The target is a bacterial monooxygenase.

Target sequence: MHIQIINFHLKGVSEQDYGRLCDDLAPAFASVPGLLAKVWLANSAANAYGGVYTWRDRQDMENFTRTELFRGVATHPNLADITSTDFAVMEGPTRVTHGLLAVAA

Starting minibinder sequence: PSPAVRQLYRLLRVARAGKVPEEELSGVIRLAAFALRPAEEAGGPKTREEREDIRSMRRLIRLLRAVLRRMQ

Structure prediction before any mutation:
Amino acid sequence: MHIQIINFHLKGVSEQDYGRLCDDLAPAFASVPGLLAKVWLANSAANAYGGVYTWRDRQDMENFTRTELFRGVATHPNLADITSTDFAVMEGPTRVTHGLLAVAA
Amino acid sequence: PSPAVRQLYRLLRVARAGKVPEEELSGVIRLAAFALRPAEEAGGPKTREEREDIRSMRRLIRLLRAVLRRMQ
Repeated sequence: MHIQIINFHLKGVSEQDYGRLCDDLAPAFASVPGLLAKVWLANSAANAYGGVYTWRDRQDMENFTRTELFRGVATHPNLADITSTDFAVMEGPTRVTHGLLAVAA
Repeated sequence: PSPAVRQLYRLLRVARAGKVPEEELSGVIRLAAFALRPAEEAGGPKTREEREDIRSMRRLIRLLRAVLRRMQ
């Protein structure tokens, strides 16, 4: 199991319009192979948005970076300063604190 | 042409070749349409290059939607 955190700022678009885009995009992300869960993030005060991706494994994350969906996001003119940081899961302590409840099913 | 327009041309080629899954293509089309509206509505004078990009994006999105419809 592998975690990816993607963050960015909105540029030239409203948070309201971005919210509608997220609703429209969610089915496409639900179809991504190996994506077990995605938490969609918003921080209006900081103009900071993004997602927390729970991947089955690191390979599925890497395969996603080669998709047209990822390329569309990565080159999008209204999504600025995109960052991506990824992590293996420390399973023992994560289980104790129930960090994988969303993907237990 | 802008990077966005070049990406849409490339996307159209791979989509026509059947190399893009339906849900992925739907998502990329929605991303492209999302970029187009603010570009059209941006205030101030537009350069020739900006007007050409808007026209190209509009045309390419129509073509991509036609590909998606044939898959459905």

Every structure here is predicted, and every binding outcome is inferred from those structures rather than measured.

For binding to the target, the binder edit L31F is predicted to be strongly detrimental. L31, on the binder's second helix, rests among target L25, G72, V73 and H76. Phenylalanine keeps these neighbours and also reaches target L21 and L79, so the loss may reflect a ring too bulky for the site. The starting design remains the parent sequence, which only an improved variant replaces.

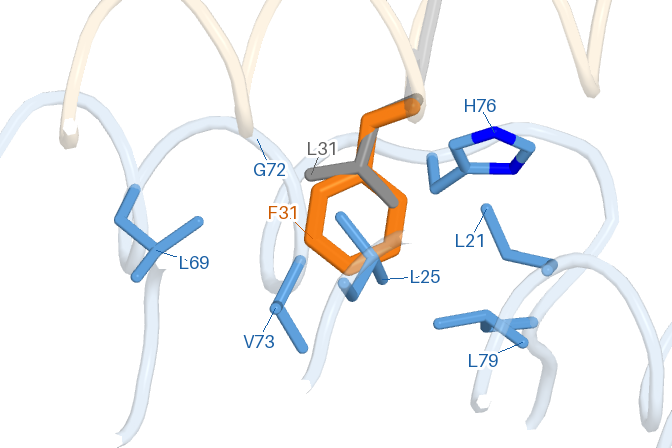
L31F is shown with the old side chain in gray, the new one in orange and target residues, including L21, L25, V73 and H76, in blue. Dashes in these pictures mark polar contacts in a single prediction; the discussion ignores those that don't recur across predictions.

E24F probably impairs binding severely, according to the prediction. E24, on the second helix, hydrogen-bonds to the backbone of target E68 and L69. The variant cannot be placed reliably on the target, so a poor fit of the ring is only a conjecture.

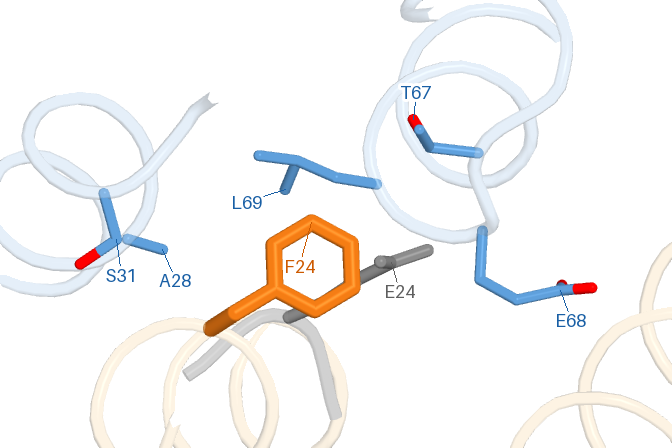
E24F is shown near target T67, E68 and L69.

The thing to know about A35Y is that it weakens the predicted interaction. Both side chains lie against target H76 and P77. Binder F34 gains contact with target N78, while binder E24 loses its hydrogen bond to target L69, suggesting that tyrosine shifts the second helix.

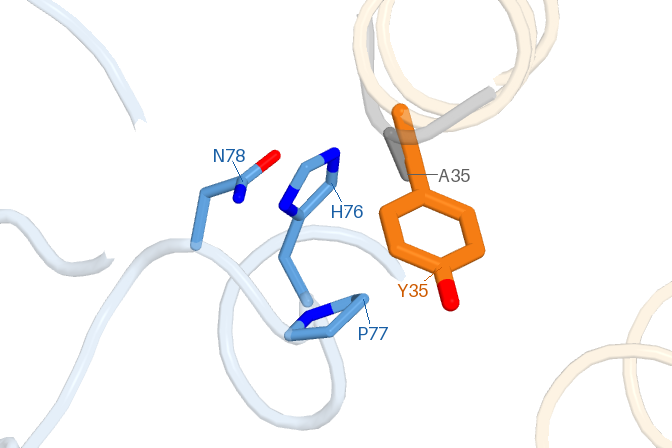
A35Y is shown beside target H76, P77 and N78.

The expected effect of F34M is that binding gets weaker. F34, on the second helix, covers target V13, D17, Y18, L21 and H76. Methionine gives up D17 and Y18, and the bond from binder E24 to target L69 again disappears. The flexible chain may settle poorly on this largely nonpolar patch.

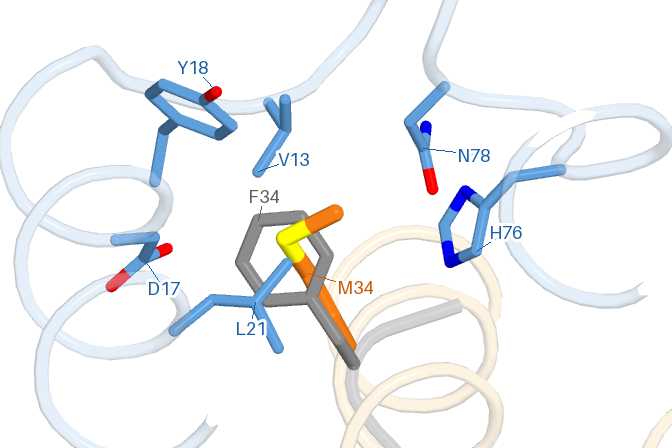
F34M is shown among target V13, D17, Y18, L21 and H76.

For the P38A variant, the predicted affinity improves. Proline touches target V13, whereas alanine only grazes G12, V13 and N78. Binder E24 also loses its close fit against target E68 and L69 and its bond to L69, and binder E41 approaches the like-charged target D17. These contacts do not explain the gain, although removing proline may stabilize the second helix. P38A enters the parent sequence.

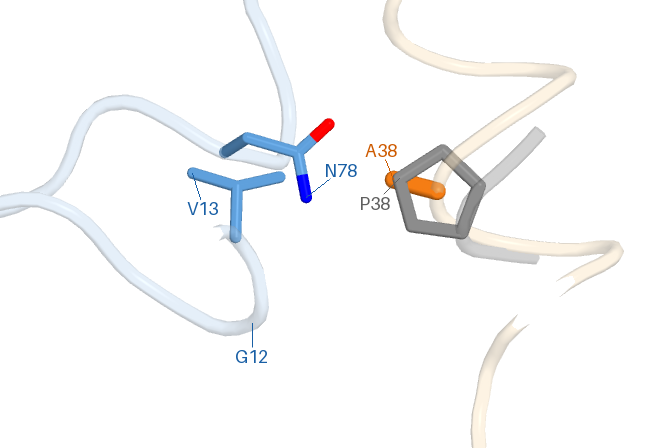
P38A is shown near target G12, V13 and N78.

The modelled interaction of the R10P variant loses much strength against the parent sequence. R10, on the first helix, forms a salt bridge with target E68 and lies alongside target R71. The variant has no dependable binding geometry, plausibly because proline both removes the charge and disrupts the helix.

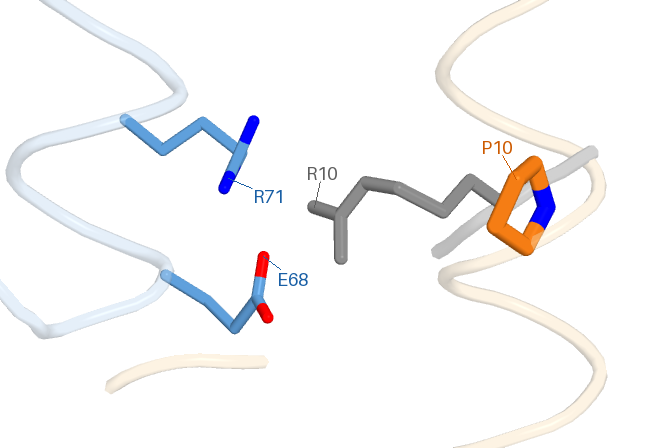
R10P is overlaid on the earlier design's pose beside target E68 and R71.

For binding to the target, Q7M and L11V together are predicted to be neutral. On the first helix, Q7 only brushes target T75, whereas methionine meets target R71; valine retains leucine's contact with target E68. Binder E24 settles back against target E68 and L69, but binder L31 parts from target L21. The changes may offset one another, and neither edit is kept.

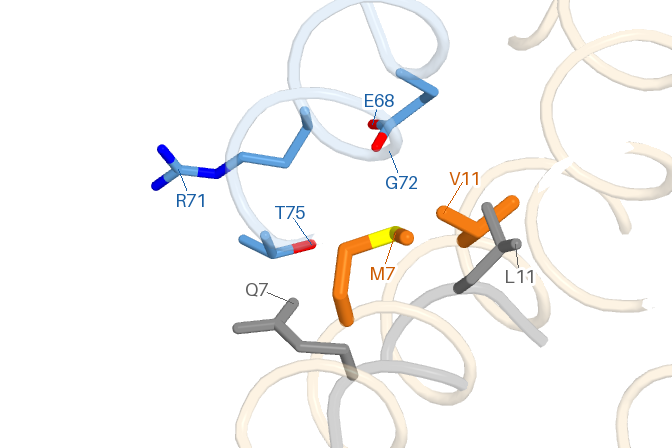
Q7M and L11V are shown with target E68, R71, G72 and T75.

Combining V28R with A35S probably makes no difference to binding, as modelled. On the second helix, arginine preserves valine's contact with target E68, adds a salt bridge to it and reaches target G72, while serine touches target P77 as alanine does. Binder R37 nears target R20, and this repulsion may cancel any benefit. The parent sequence stands.

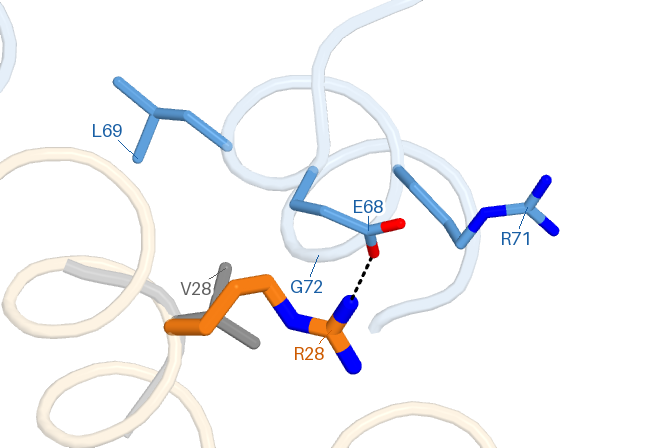
V28R is shown with target E68, L69, R71 and G72.

The main point about the next step, R30K with E41R, is that it strengthens the predicted interaction. Both edits lie on the second helix. Lysine stays against target D24 and adds a hydrogen bond to its backbone, while R41 turns a repulsion from target D17 into a salt bridge. Binder E24 regains its fit against target E68 and L69 and its bond to L69, although binder L31 loses target L21. Better pairing with the acidic target helix is a reasonable explanation, but neither edit can be credited alone. Both are carried forward.

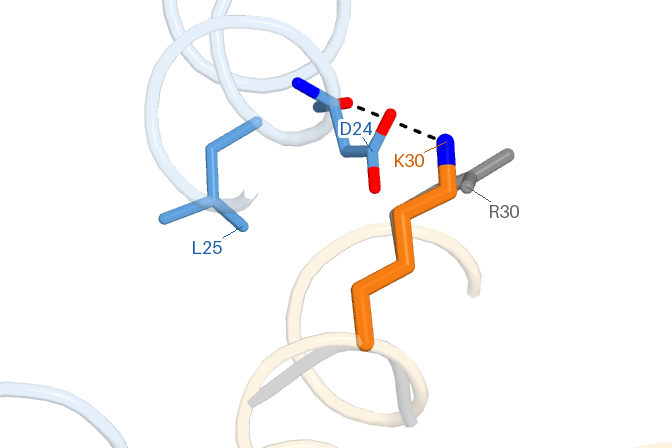
R30K is shown beside target D24 and L25.

The expected effect of L11A is that binding gets stronger. Alanine still touches target E68, and binder Q7 now hydrogen-bonds to E68 and leans against target R71. Binder V20 and E24 draw back from target E68, as does binder V28 from target L69. Since valine brought no gain when paired with Q7M, the benefit may require a very small residue that lets glutamine approach. L11A joins the parent sequence.

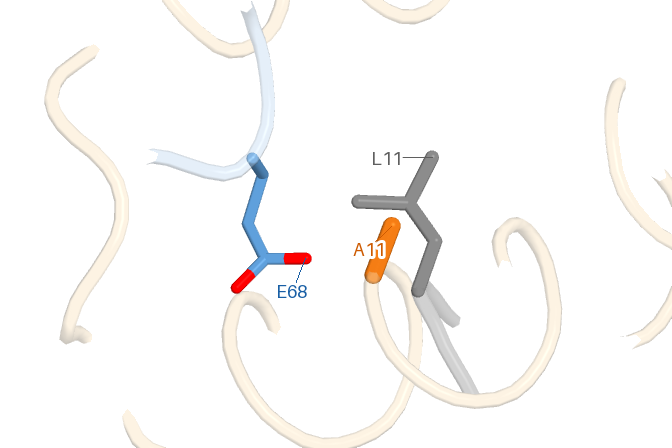
L11A is shown next to target E68.

For the V14H variant, the computed affinity holds steady. Histidine maintains valine's contact from the first helix to target E68 and adds a hydrogen bond, while binder P3 meets target T75. The bond may only repay the cost of removing water from polar groups. The edit is not retained.

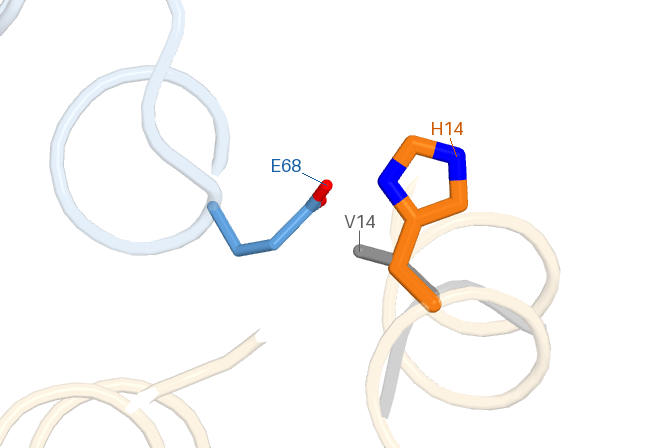
V14H is shown next to target E68.

The modelled interaction of the P3T variant keeps roughly the strength of the parent sequence. Near the start of the first helix, threonine rests against target T75, which proline only skims. This peripheral contact appears to contribute little, and P3 stays.

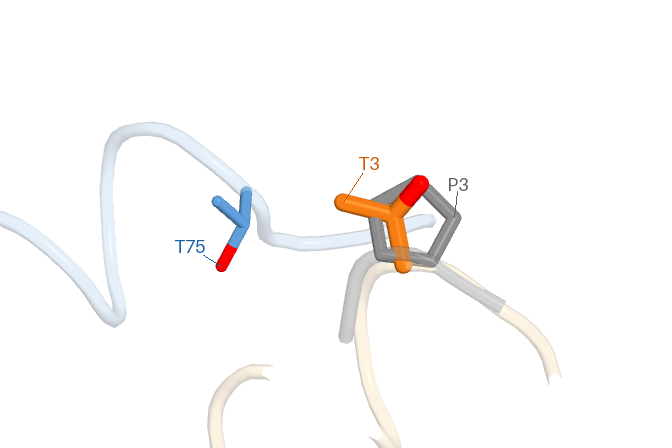
P3T is shown beside target T75.

For binding to the target, F34A is predicted to be neutral. Alanine retains target L21 but loses V13, D17, Y18 and H76; binder P3 meets target T75, and binder R41 nears the like-charged target R20. The contacts do not explain why alanine is tolerated when methionine is not, although the parent sequence differs between the two steps and may now depend less on this patch. F34 stays.

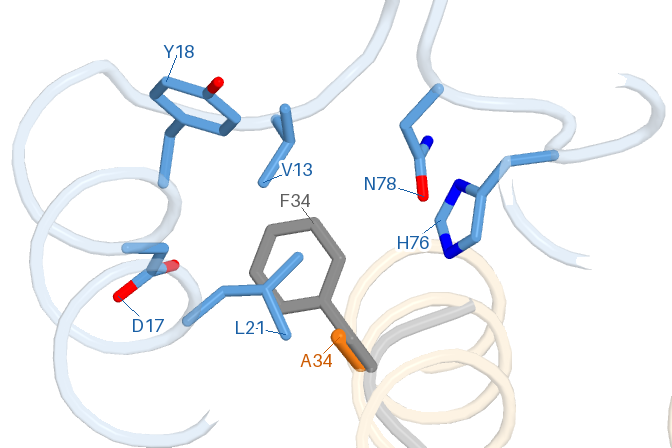
F34A is shown among target V13, D17, Y18, L21 and H76.

Pairing E24L with L31F probably impairs binding, according to the prediction. Leucine remains against target T67 and L69 but cannot make glutamate's hydrogen bonds to the target backbone. F31 again extends to target L21 and L79, and binder P3 touches target T75. The result agrees with the earlier penalty for L31F, but leaves the effect of E24L unresolved. Neither edit is kept.

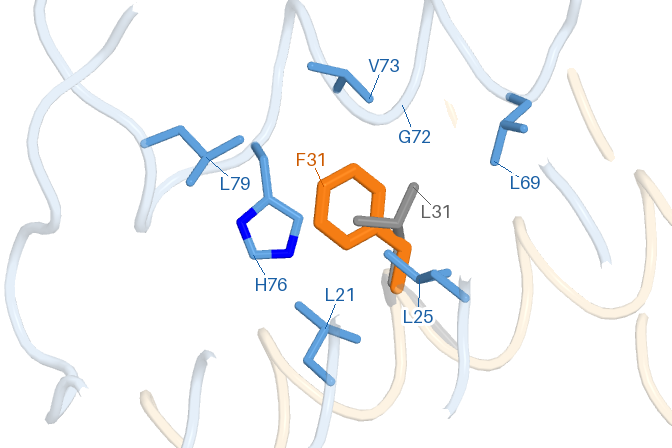
L31F is shown among target L21, L25, V73, H76 and L79.

The thing to note about K30W is that it leaves the predicted interaction about as strong as before. Tryptophan lies against target D24 without lysine's hydrogen bond to the backbone, which suggests that this bond is dispensable or that the ring compensates for it. K30 remains.

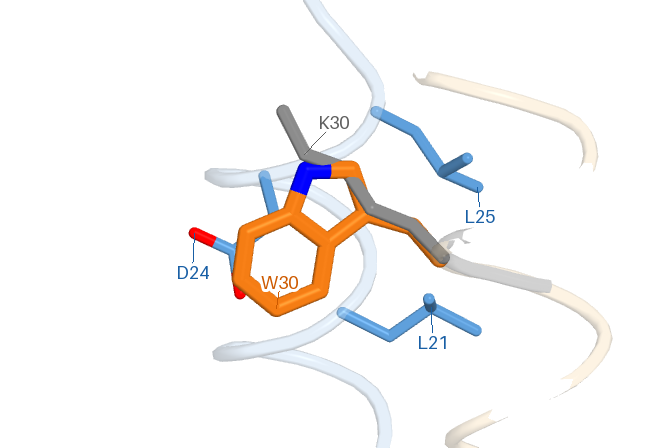
K30W is shown with target L21, D24 and L25.

The expected effect of E24S is that binding gets neither stronger nor weaker. Serine loses the hydrogen bonds to target E68 and L69 and the contact with T67, scarcely reaching L69, while binder V20 returns to target E68. Because these losses are tolerated, the earlier penalty for E24F more plausibly reflects bulk than missing bonds. The parent sequence is unchanged.

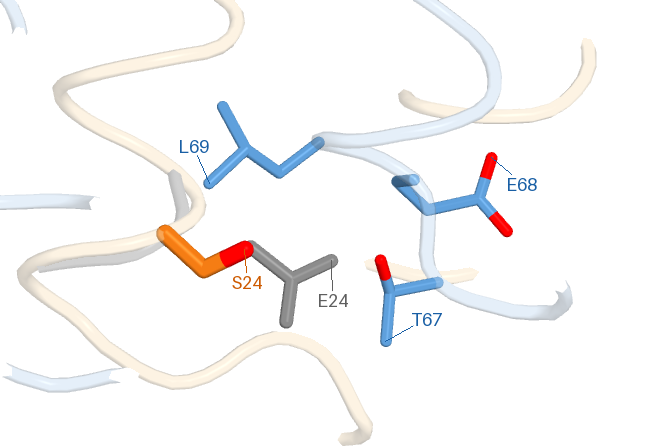
E24S is shown near target T67, E68 and L69.

The best design overall carries L11A, R30K, P38A and E41R. Its interface is confidently modelled, and it is predicted to bind far better than the starting design.

Final sequence: PSPAVRQLYRALRVARAGKVPEEELSGVIKLAAFALRAAERAGGPKTREEREDIRSMRRLIRLLRAVLRRMQ

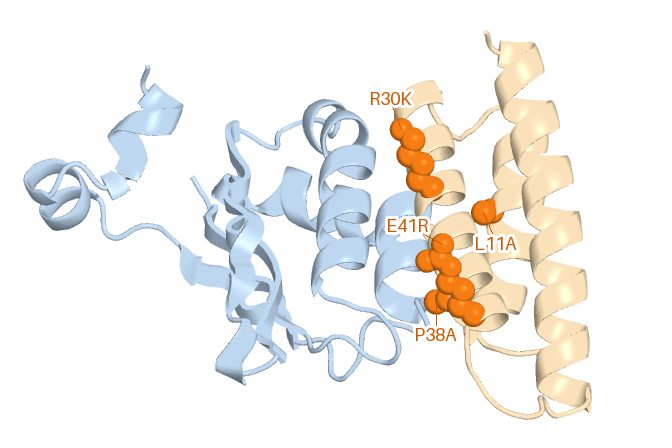
The final complex is shown with the target in pale blue, the binder in pale orange and the side chains that differ from the start as orange spheres.

The predictions favor a binder that meets the target's acidic residues with polar or positive side chains on either side of a nonpolar centre. On the first helix, this means Q7 and R10 directed at target E68, with a small alanine at position 11. On the second, it means leucine at 31 against target L25, G72, V73 and H76, a small residue at 35, and alanine in preference to proline at 38. K30 and R41, facing target D24 and D17, are favored as a pair, although position 30 also accepts tryptophan. In the final background, binder positions 24 and 34 each tolerate a small side chain, and added contacts at 3 or 14 bring no clear gain. The predictions disfavor proline at 10, phenylalanine at 24 or 31, tyrosine at 35 and, at least in the starting background, methionine at 34.